Interviewer: The target is the dihydrolipoamide acyltransferase component of the branched-chain alpha-keto acid dehydrogenase complex from Pseudonocardia, possibly just one domain of it: MSTDIVMPQLGLTMETGILTGWLVQEGATVAQDDPVAEISTDKVEHELVAPADGVITILRPADDEAELPVGTVLARLN
The starting binder is a nanobody, numbered sequentially along the chain: QVQLQESGGGLVQPGGSLRLSCAASGRTFSTLAMGWFRQAPGKGREFVASIDGSGDSTDYTDSVKGRFTISRDNAKNTMYLQMNNLKPEDTATYYCARTNFPAPSRLESDYYHWGQGTQVTVSS

Predicted complex (target, then binder):
């Protein structure tokens, strides 16, 4: 089963966030709740964790200058 | 996989109170934001309340502010919804859900794990 990891909405008015880093490499096997990415919104950094076990396919590079809309698919777990 | 299990629903008169519980089991080592959603007959599922991973930050839909209180006990991996001064419009199936990050969210699509729901009916 495939699960998308997306840019979440971290505030009521947040429309974009920044994917500042990947904590795993392309093709890594991850377990549910493993940290996988760092995101930033309005001076606040958060870790995203894997929502399921699986092998990660990274769909967006980290880029501290790119704002990504809420809902953008960042990676997929299979 | 994390599993979420709601309990505490039932039939209550207007003005009454209920406390819902959501027990998380399985592999849950991270303290992540959780929330309550509800679905009334003929309506979509709507946001009710959310709480951050530590329990310090909460968010409520306007219609429940002052009447409902979300809380959590991280030692027991359990989230609660205290519902006071219940009204007929609160009648719904209540679902607990968990995100993959610590901050609260109103967006249903930010929640990856869902319980099966517990029925709350407010009627004379």
């Amino acid at each position: 089963m495939s699960t998308d990891i997306v840019m979440p909405q971290l505030g009521l008015t947040m429309e974009t966030g920044i994917l500042t880093g990947w904590l795993v490499q392309e093709g890594a096997t991850v377990a549910q709740d493993d940290p996988v990415a760092e995101i930033s919104t309005d001076k606040v950094e958060h870790e995203l964790v894997a929502p399921a076990d699986g092998v990660i396919t990274i769909l967006r590079p980290a880029d501290d200058e790119a704002e990504l809309p809420v809902g953008t698919v960042l990676a997929r777990l299979n | 996989q994390v599993q979420l299990q709601e309990s505490g629903g039932g039939l209550v008169q207007p003005g009454g109170s209920l406390r819902l519980s959501c027990a998380a089991s399985g592999r849950t080592f991270s303290t992540l934001a959780m929330g309550w959603f509800r679905q009334a007959p003929g309506k979509g599922r709507e946001f009710v309340a959310s709480i951050d991973g530590s329990g310090d930050s909460t968010d409520y839909t306007d219609s429940v502010k002052g009447r409902f209180t979300i809380s959590r006990d991280n030692a027991k991996n359990t989230m609660y919804l205290q519902m006071n001064n219940l009204k007929p419009e609160d009648t719904a199936t209540y679902y607990c859900a968990r995100t993959n990050f610590p901050a609260p969210s109103r967006l249903e699509s930010d929640y990856y794990h869902w319980g099966q729901g517990t029925q709350v009916t407010v009627s004379s």
The structures and binding effects we discuss are all computed from structure; none has been measured. How would F29I/A103E, one substitution in CDR1 and one in CDR3, change the binder's engagement with the target?

Designer: It weakens predicted engagement severely, so the starting design stays the working design. F29 only brushes the target's D33, and A103 sits lightly near L10 and H46. The mutant has no reliable modelled pose, so its new contacts can't be read. E103 brings bulk and negative charge to a spot that held a small, neutral side chain, which may hurt, but the pair can't be separated.

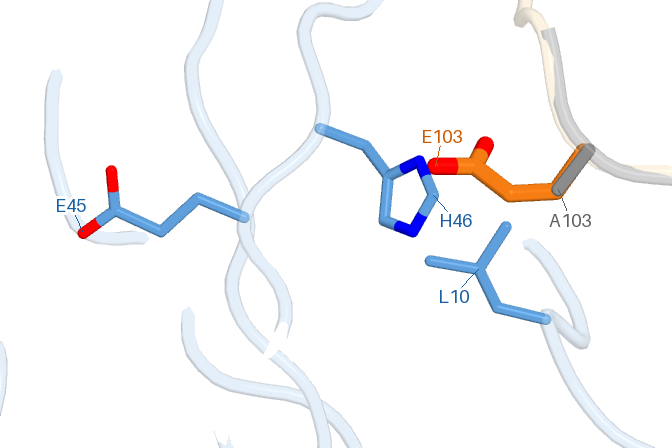
Close-up of A103E, with the old side chain in gray, the new one in orange and target residues L10, E45 and H46 in blue, the mutant laid onto the earlier pose. Here and below, any dashes link polar atoms that lie close in one sampled model; the text goes by what most predictions agree on, which may be fewer bonds.

Interviewer: How does the S30Y/F101Y mutant compare with the working design in affinity for the target?

Designer: It is predicted to fall far short. In the working design, S30 in CDR1 packs against the target's D33, while F101 in CDR3 lies against P8, L10 and L48. Again no dependable pose emerges. Y101 would bring a hydroxyl to a largely greasy patch, a possible cost, though S30Y could equally be to blame.

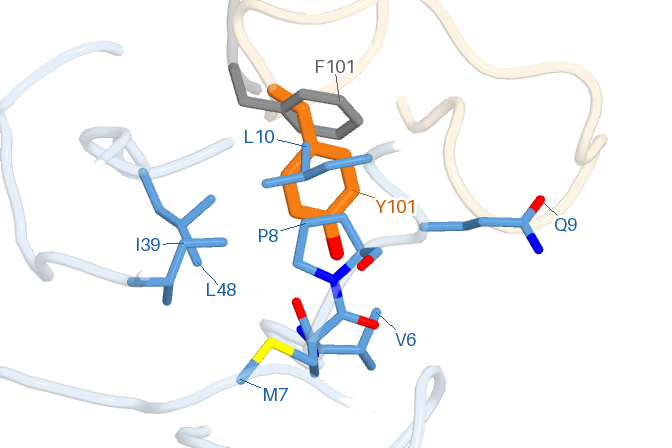
Close-up of F101Y beside target residues V6, M7, P8, Q9, L10, I39 and L48, the mutant laid onto the earlier pose.

Interviewer: Should I expect S105G, a single substitution in CDR3, to boost binding?

Designer: No, expect a large predicted decline. S105 makes only light contact with the target's Q9, so the contacts alone don't account for so big a loss. Glycine removes the hydroxyl and makes the backbone more flexible; a less settled loop is a plausible reason. The model offers no trustworthy pose to check that against.

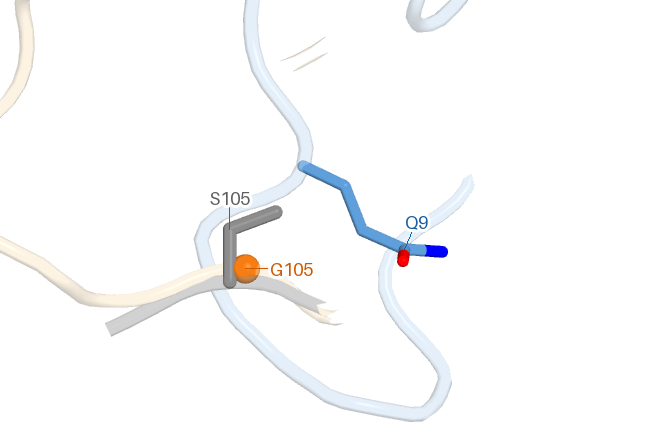
Close-up of S105G beside target residue Q9, the mutant laid onto the earlier pose.

Interviewer: Claim: the F29N/L107T mutant is a better binder than the working design. Agree or disagree?

Designer: Agree; it is predicted to bind far better, and both substitutions carry forward. N29 now packs on the target's D33, which F29 hardly reached. At 107, leucine's packing on Q9 gives way to a hydrogen bond from threonine. Elsewhere, the backbone of R27 gains a hydrogen bond to the backbone of Q32, and H113 packs on Q32. Polar side chains probably suit these polar neighbors better, but the two changes arrive together, so neither earns the credit alone.

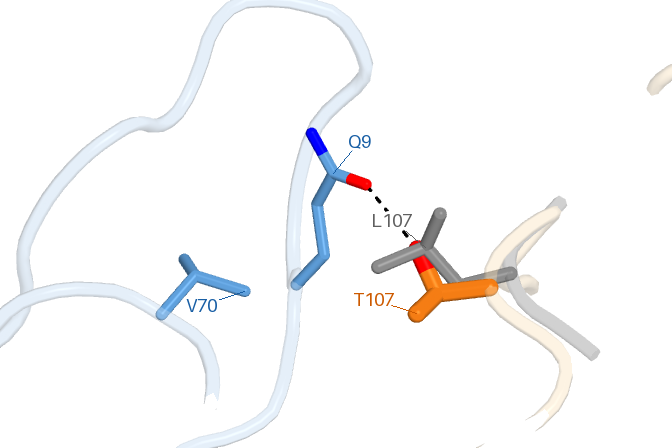
Close-up of L107T beside target residues Q9 and V70.

Interviewer: How would N29F/Y112N, which puts phenylalanine back at 29 and changes a CDR3 tyrosine, affect engagement?

Designer: It weakens predicted engagement greatly, and the working design stands. Y112 packs on the target's T3 and P51, and its side chain hydrogen-bonds to the backbone of D4 and V6. Asparagine is smaller and lacks the aromatic ring, so it probably can't replace all of that. N29F also gives up a residue that packs on D33, and without a reliable pose the shares of the loss stay unknown.

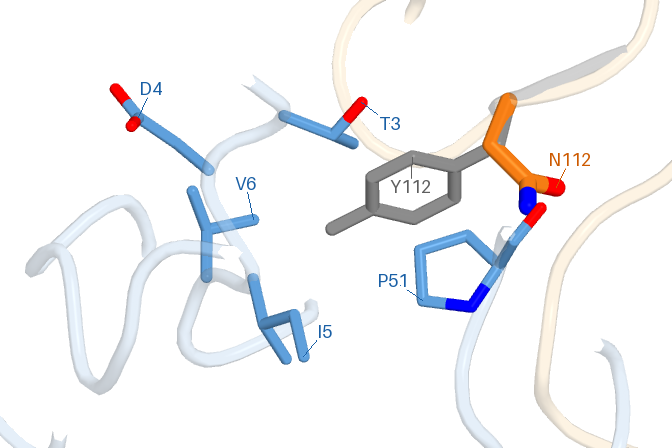
Close-up of Y112N beside target residues T3, D4, I5, V6 and P51, the mutant laid onto the earlier pose.

Interviewer: Next is P102F/T107S, both in CDR3. How does that mutant compare with the working design?

Designer: It outperforms it, by a plain predicted margin, and both substitutions are kept. The contacts don't fully explain why. P102 only grazes H46 and E47, and F102 finds no steady partner on the target. S107 touches Q9 lightly where T107 hydrogen-bonds to it, and R27 loses its backbone bond to Q32. In return, the side chain of S105 gains a hydrogen bond to the backbone of Q9. That may help, but it can't be assigned to either substitution.

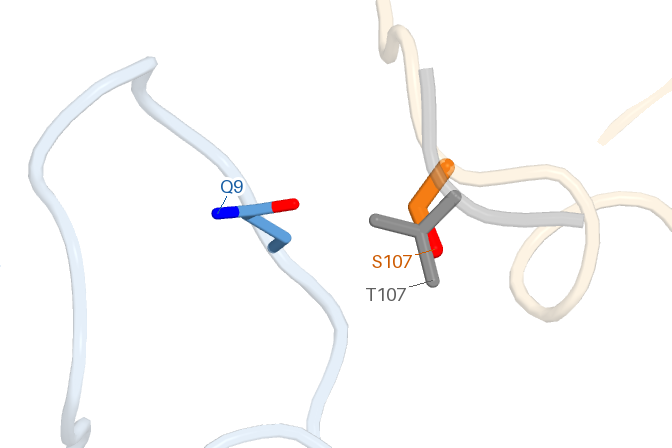
Close-up of T107S beside target residue Q9.

Interviewer: Should I expect F101M/H113I to boost binding?

Designer: No, a steep decline is predicted. F101 covers P8, L10 and L48 on the target. H113 packs on Q32 and P51, and its side chain hydrogen-bonds to the backbone of P51. Isoleucine can't form that hydrogen bond, which probably costs something. Methionine stays greasy but loses the ring. The pose is unreliable and the changes are joined, so the damage can't be divided.

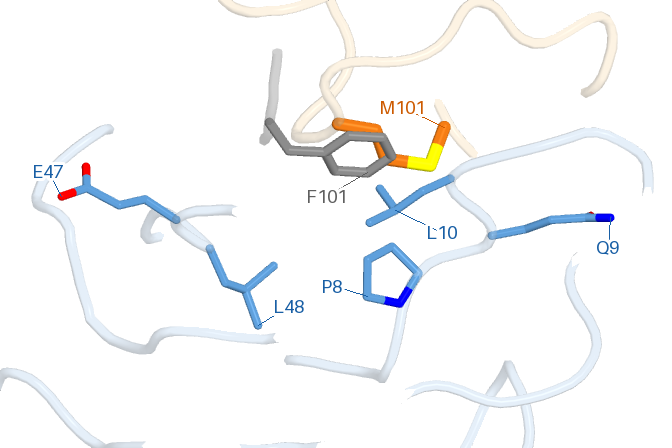
Close-up of F101M beside target residues P8, Q9, L10, E47 and L48.

Interviewer: Claim: T28R/D59L, in CDR1 and CDR2, makes a better binder than the working design. Agree or disagree?

Designer: Disagree; it is predicted to bind far worse. T28 barely meets the target's D33, and D59 barely meets L12, so neither loses much direct contact. An arginine near an aspartate might look attractive on charge alone, yet this pair gains nothing from it. The contacts don't explain the size of the drop, and no dependable pose is available.

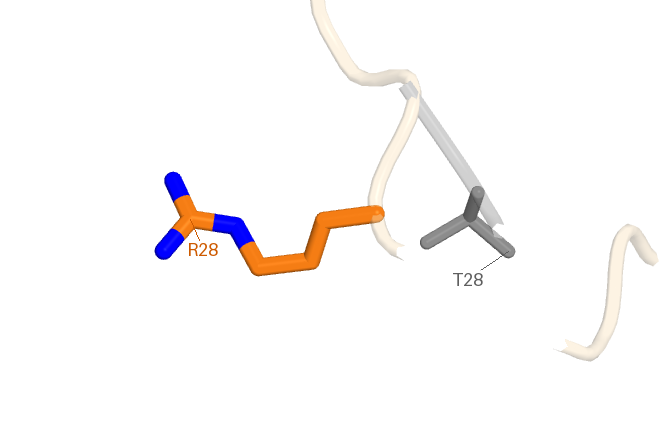
Close-up of T28R, with no target residue near enough to be drawn, the mutant laid onto the earlier pose.

Interviewer: How would N100E, on its own in CDR3, change engagement?

Designer: It weakens it drastically, by prediction. N100 is closely tied to the target's V49: the two backbones hydrogen-bond, the asparagine side chain bonds to V49's backbone as well, and it packs there. Glutamate is longer and negatively charged, so it probably fits this close contact poorly. As the only change, it bears the whole predicted loss, though the pose is too uncertain to show which contacts fail.

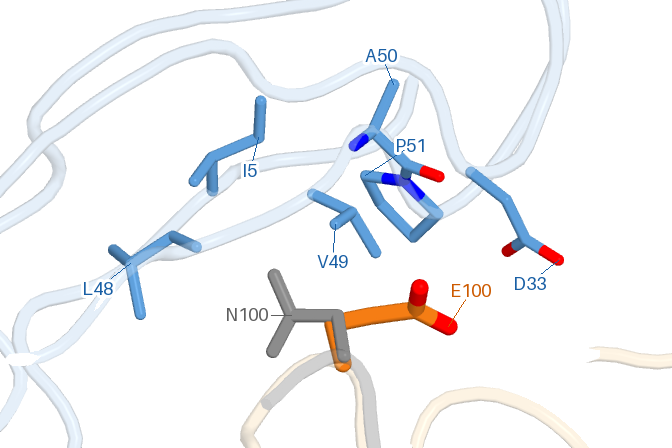
Close-up of N100E beside target residues I5, D33, L48, V49, A50 and P51, the mutant laid onto the earlier pose.

Interviewer: How does N29F/D110N compare with the working design in affinity?

Designer: It falls short, by a plain rather than a drastic predicted margin. N110 keeps what D110 has: packing on the target's P8 and a side-chain hydrogen bond to the backbone of Q9. F29, however, only skims D33 where N29 packs on it, and R27 no longer packs on Q32. The visible losses therefore lie around CDR1, which hints at N29F, but losing the charge at 110 could matter too.

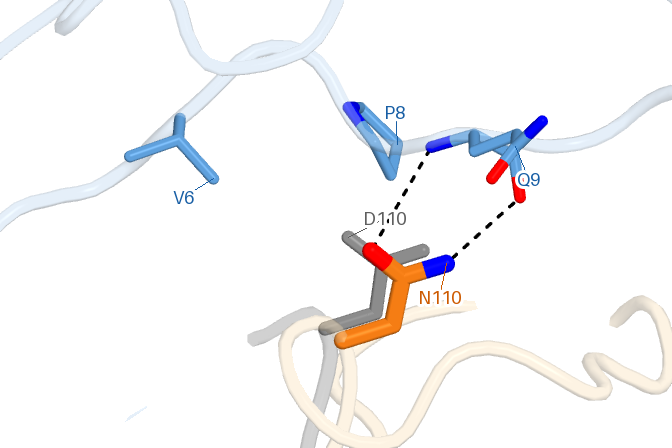
Close-up of D110N beside target residues V6, P8 and Q9.

Interviewer: Should I expect L32K/N100F to boost binding?

Designer: No, expect a large predicted loss. Both residues meet V49 on the target: L32 from CDR1 by packing, N100 from CDR3 by packing and hydrogen bonds. Lysine puts a charge where a greasy side chain met valine, and phenylalanine can't make asparagine's side-chain hydrogen bond. Either could plausibly hurt; the mutant has no firm pose and doesn't separate them.

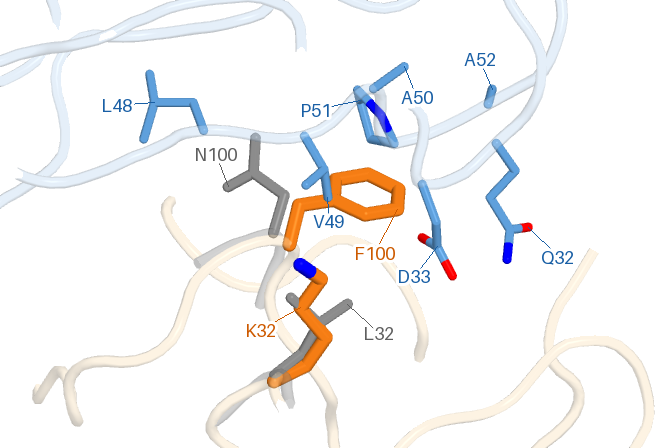
Close-up of N100F and L32K beside target residues Q32, D33, L48, V49, A50, P51 and A52, the mutant laid onto the earlier pose.

Interviewer: Claim: F101H alone makes a better binder than the working design. Agree or disagree?

Designer: Agree; it is predicted to bind better, by a plain margin, and H101 carries forward. The contacts don't say why: histidine packs on the same P8, L10 and L48 that phenylalanine does. Histidine keeps an aromatic ring while being more polar, which may suit a site at the edge of the greasy patch, but that is only a guess.

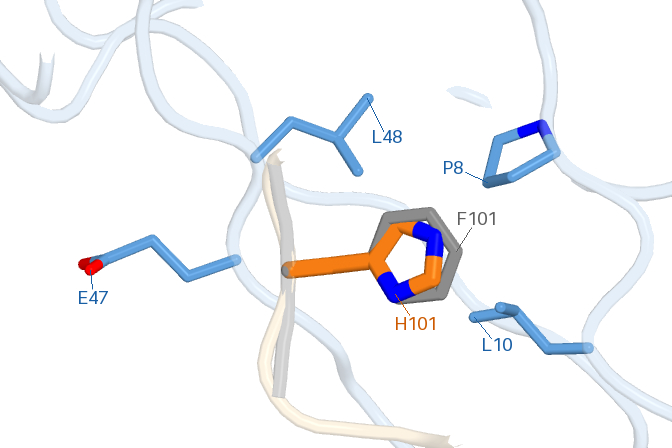
Close-up of F101H beside target residues P8, L10, E47 and L48.

Interviewer: How would N100S/Y112P change engagement?

Designer: It weakens it heavily in the prediction. S100 keeps the backbone hydrogen bond and the packing on V49, but loses the side-chain bond to V49's backbone. P112 still packs on P51, yet loses T3 and the hydrogen bonds to the backbone of D4 and V6. Those lost polar contacts probably account for much of the drop, shared between the two positions in unknown proportion.

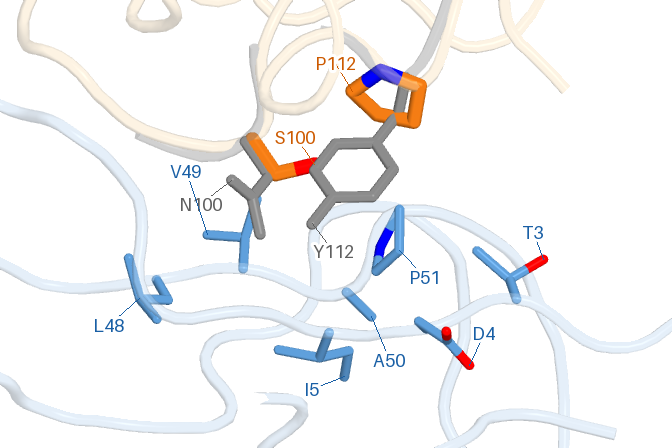
Close-up of N100S and Y112P beside target residues T3, D4, I5, L48, V49, A50 and P51.

Interviewer: How does R98L/S107R, again in CDR3, compare with the working design?

Designer: It is predicted to be far inferior. R98 forms a salt bridge with the target's D33, and uncharged leucine can't. That is a likely source of loss, but S107R also swaps a small side chain for a large charged one beside Q9. With no settled pose, the two can't be told apart.

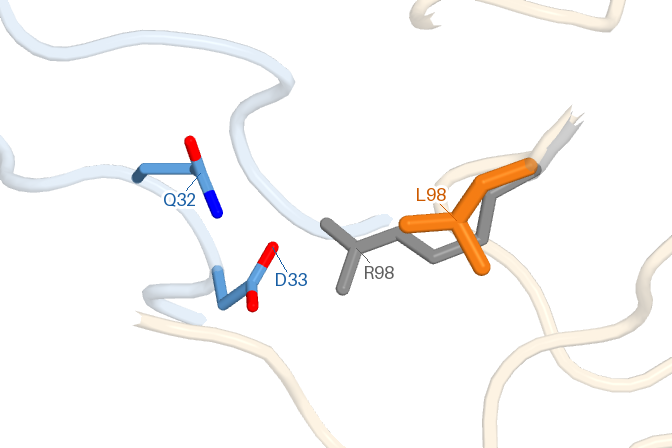
Close-up of R98L beside target residues Q32 and D33, the mutant laid onto the earlier pose.

Interviewer: Should I expect N29R/R98K, which leaves two positive charges near D33, to boost binding?

Designer: No, a sharp decline is predicted. N29 packs on D33 and R98 forms a salt bridge with it. Lysine keeps the charge at 98 and R29 adds another, so positive charge by itself evidently isn't enough. Crowding or repulsion between the two is possible, but the model gives no reliable pose to support it.

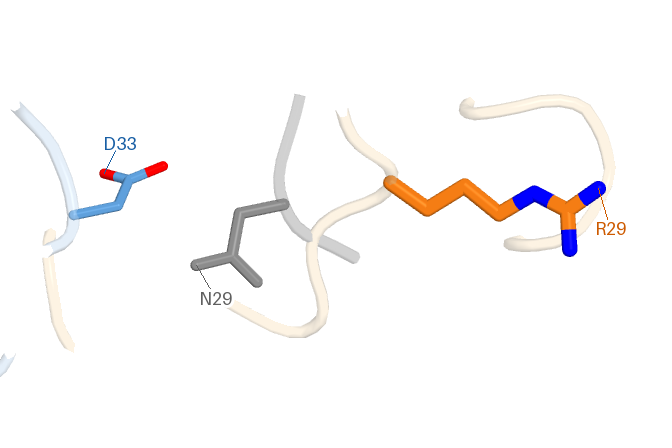
Close-up of N29R beside target residue D33, the mutant laid onto the earlier pose.

Interviewer: Claim: T28I/H101V is a better binder than the working design. Agree or disagree?

Designer: Disagree; it is predicted to be much worse. T28 makes only slight contact with D33, whereas H101 packs on P8, L10 and L48. Valine is smaller and has no ring, so it probably covers that patch less well. T28I may contribute, and the pose is too uncertain to tell.

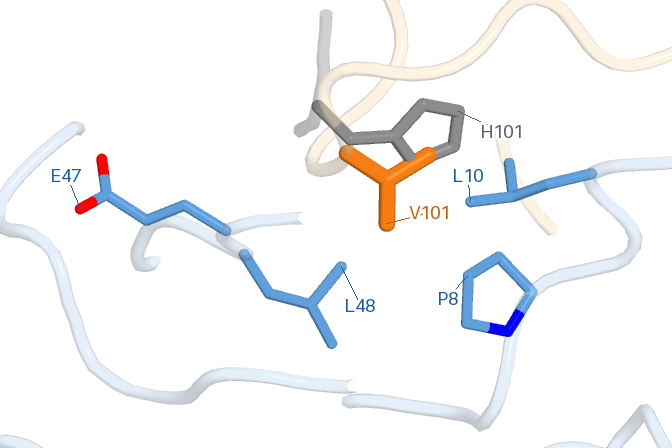
Close-up of H101V beside target residues P8, L10, E47 and L48, the mutant laid onto the earlier pose.

Interviewer: How would N100D/S105P change engagement?

Designer: It weakens it severely, according to the model. N100 holds V49 through backbone and side chain, and S105's side chain hydrogen-bonds to the backbone of Q9. Proline has no hydroxyl to make that bond, while aspartate brings a negative charge to V49. Both are plausible faults, but they come as a pair without a dependable pose.

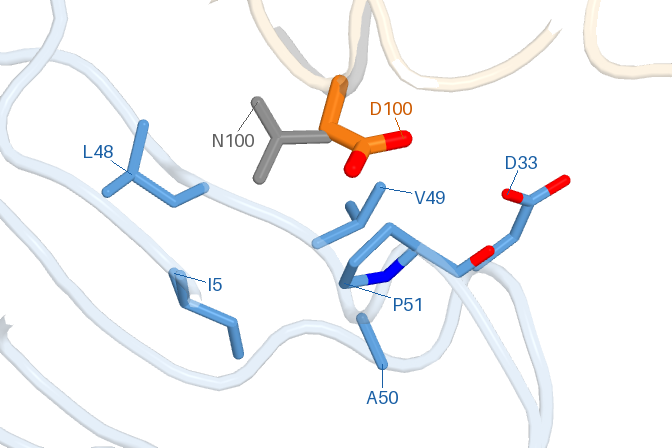
Close-up of N100D beside target residues I5, D33, L48, V49, A50 and P51, the mutant laid onto the earlier pose.

Interviewer: How does Y112K, alone, compare with the working design?

Designer: It falls far short in the prediction, and here the single substitution carries the full loss. Y112 combines packing on T3 and P51 with hydrogen bonds to the backbone of D4 and V6. Lysine is long and charged but has no aromatic ring, so it is probably a poor stand-in. Its own contacts can't be read with confidence.

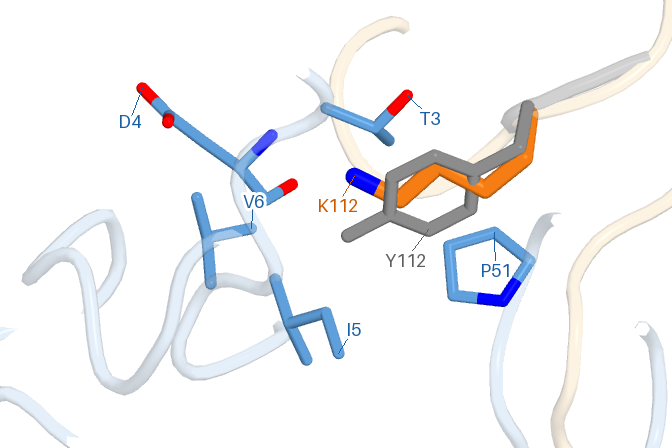
Close-up of Y112K beside target residues T3, D4, I5, V6 and P51, the mutant laid onto the earlier pose.

Interviewer: Should I expect N29V, also alone, to boost binding?

Designer: No, expect a large predicted drop. V29 packs on the target's E38 instead of D33, R27 stops packing on Q32, and H113 stops packing on P51. Valine is greasy where asparagine is polar, which probably suits D33 poorly. The working design stays as it is.

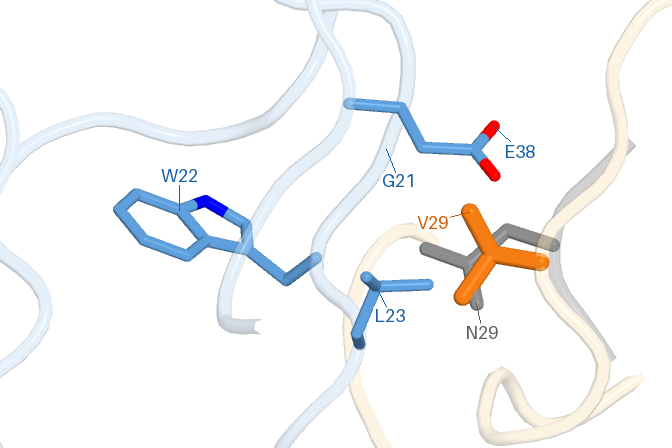
Close-up of N29V beside target residues G21, W22, L23 and E38, the old binder laid onto the new pose.

Interviewer: Which design is best overall, then?

Designer: The one carrying F29N/F101H/P102F/L107S relative to the start, and it is predicted to bind far better than the start: QVQLQESGGGLVQPGGSLRLSCAASGRTNSTLAMGWFRQAPGKGREFVASIDGSGDSTDYTDSVKGRFTISRDNAKNTMYLQMNNLKPEDTATYYCARTNHFAPSRSESDYYHWGQGTQVTVSS

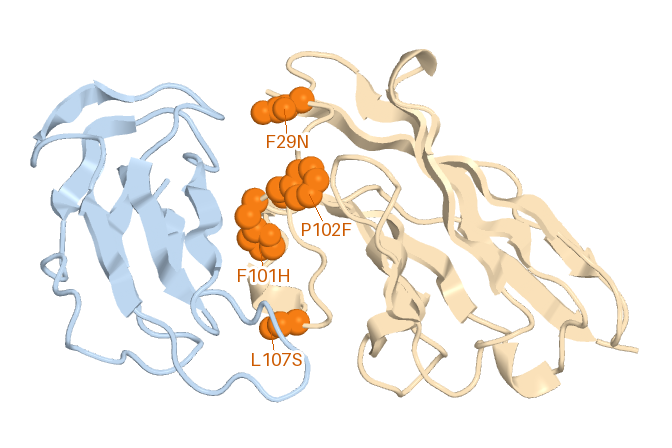
The whole final complex, with the target in pale blue, the binder in pale orange and the side chains that differ from the start as orange spheres.

Interviewer: What does this target want from a binder?

Designer: The predictions favor a CDR3 that holds the target's V49 and the strand near D4 and V6. N100 and Y112 look the least replaceable: E at 100 and K at 112 each fail alone, and every other change tried there fails in company. Position 100 wants asparagine's compact, neutral, hydrogen-bonding side chain; 112 wants tyrosine's ring and hydroxyl together.

Around D33, asparagine is favored at 29. Valine fails there alone, and phenylalanine, arginine and isoleucine sit only in losing pairs. Arginine is favored at 98, where leucine and lysine also lose, though always with a partner.

Against P8, L10 and L48, histidine at 101 is favored over phenylalanine; tyrosine, methionine and valine fare badly, but only in pairs. Beside Q9, serine suits 105, and small polar residues at 107 appear in both improved pairs. Keeping L32, D110 and H113 is the cautious choice, since changes there are tested only in combination.

What to avoid is charge facing V49, loss of the ring at 112, a greasy residue at 29, and the assumption that extra positive charge near D33 must help.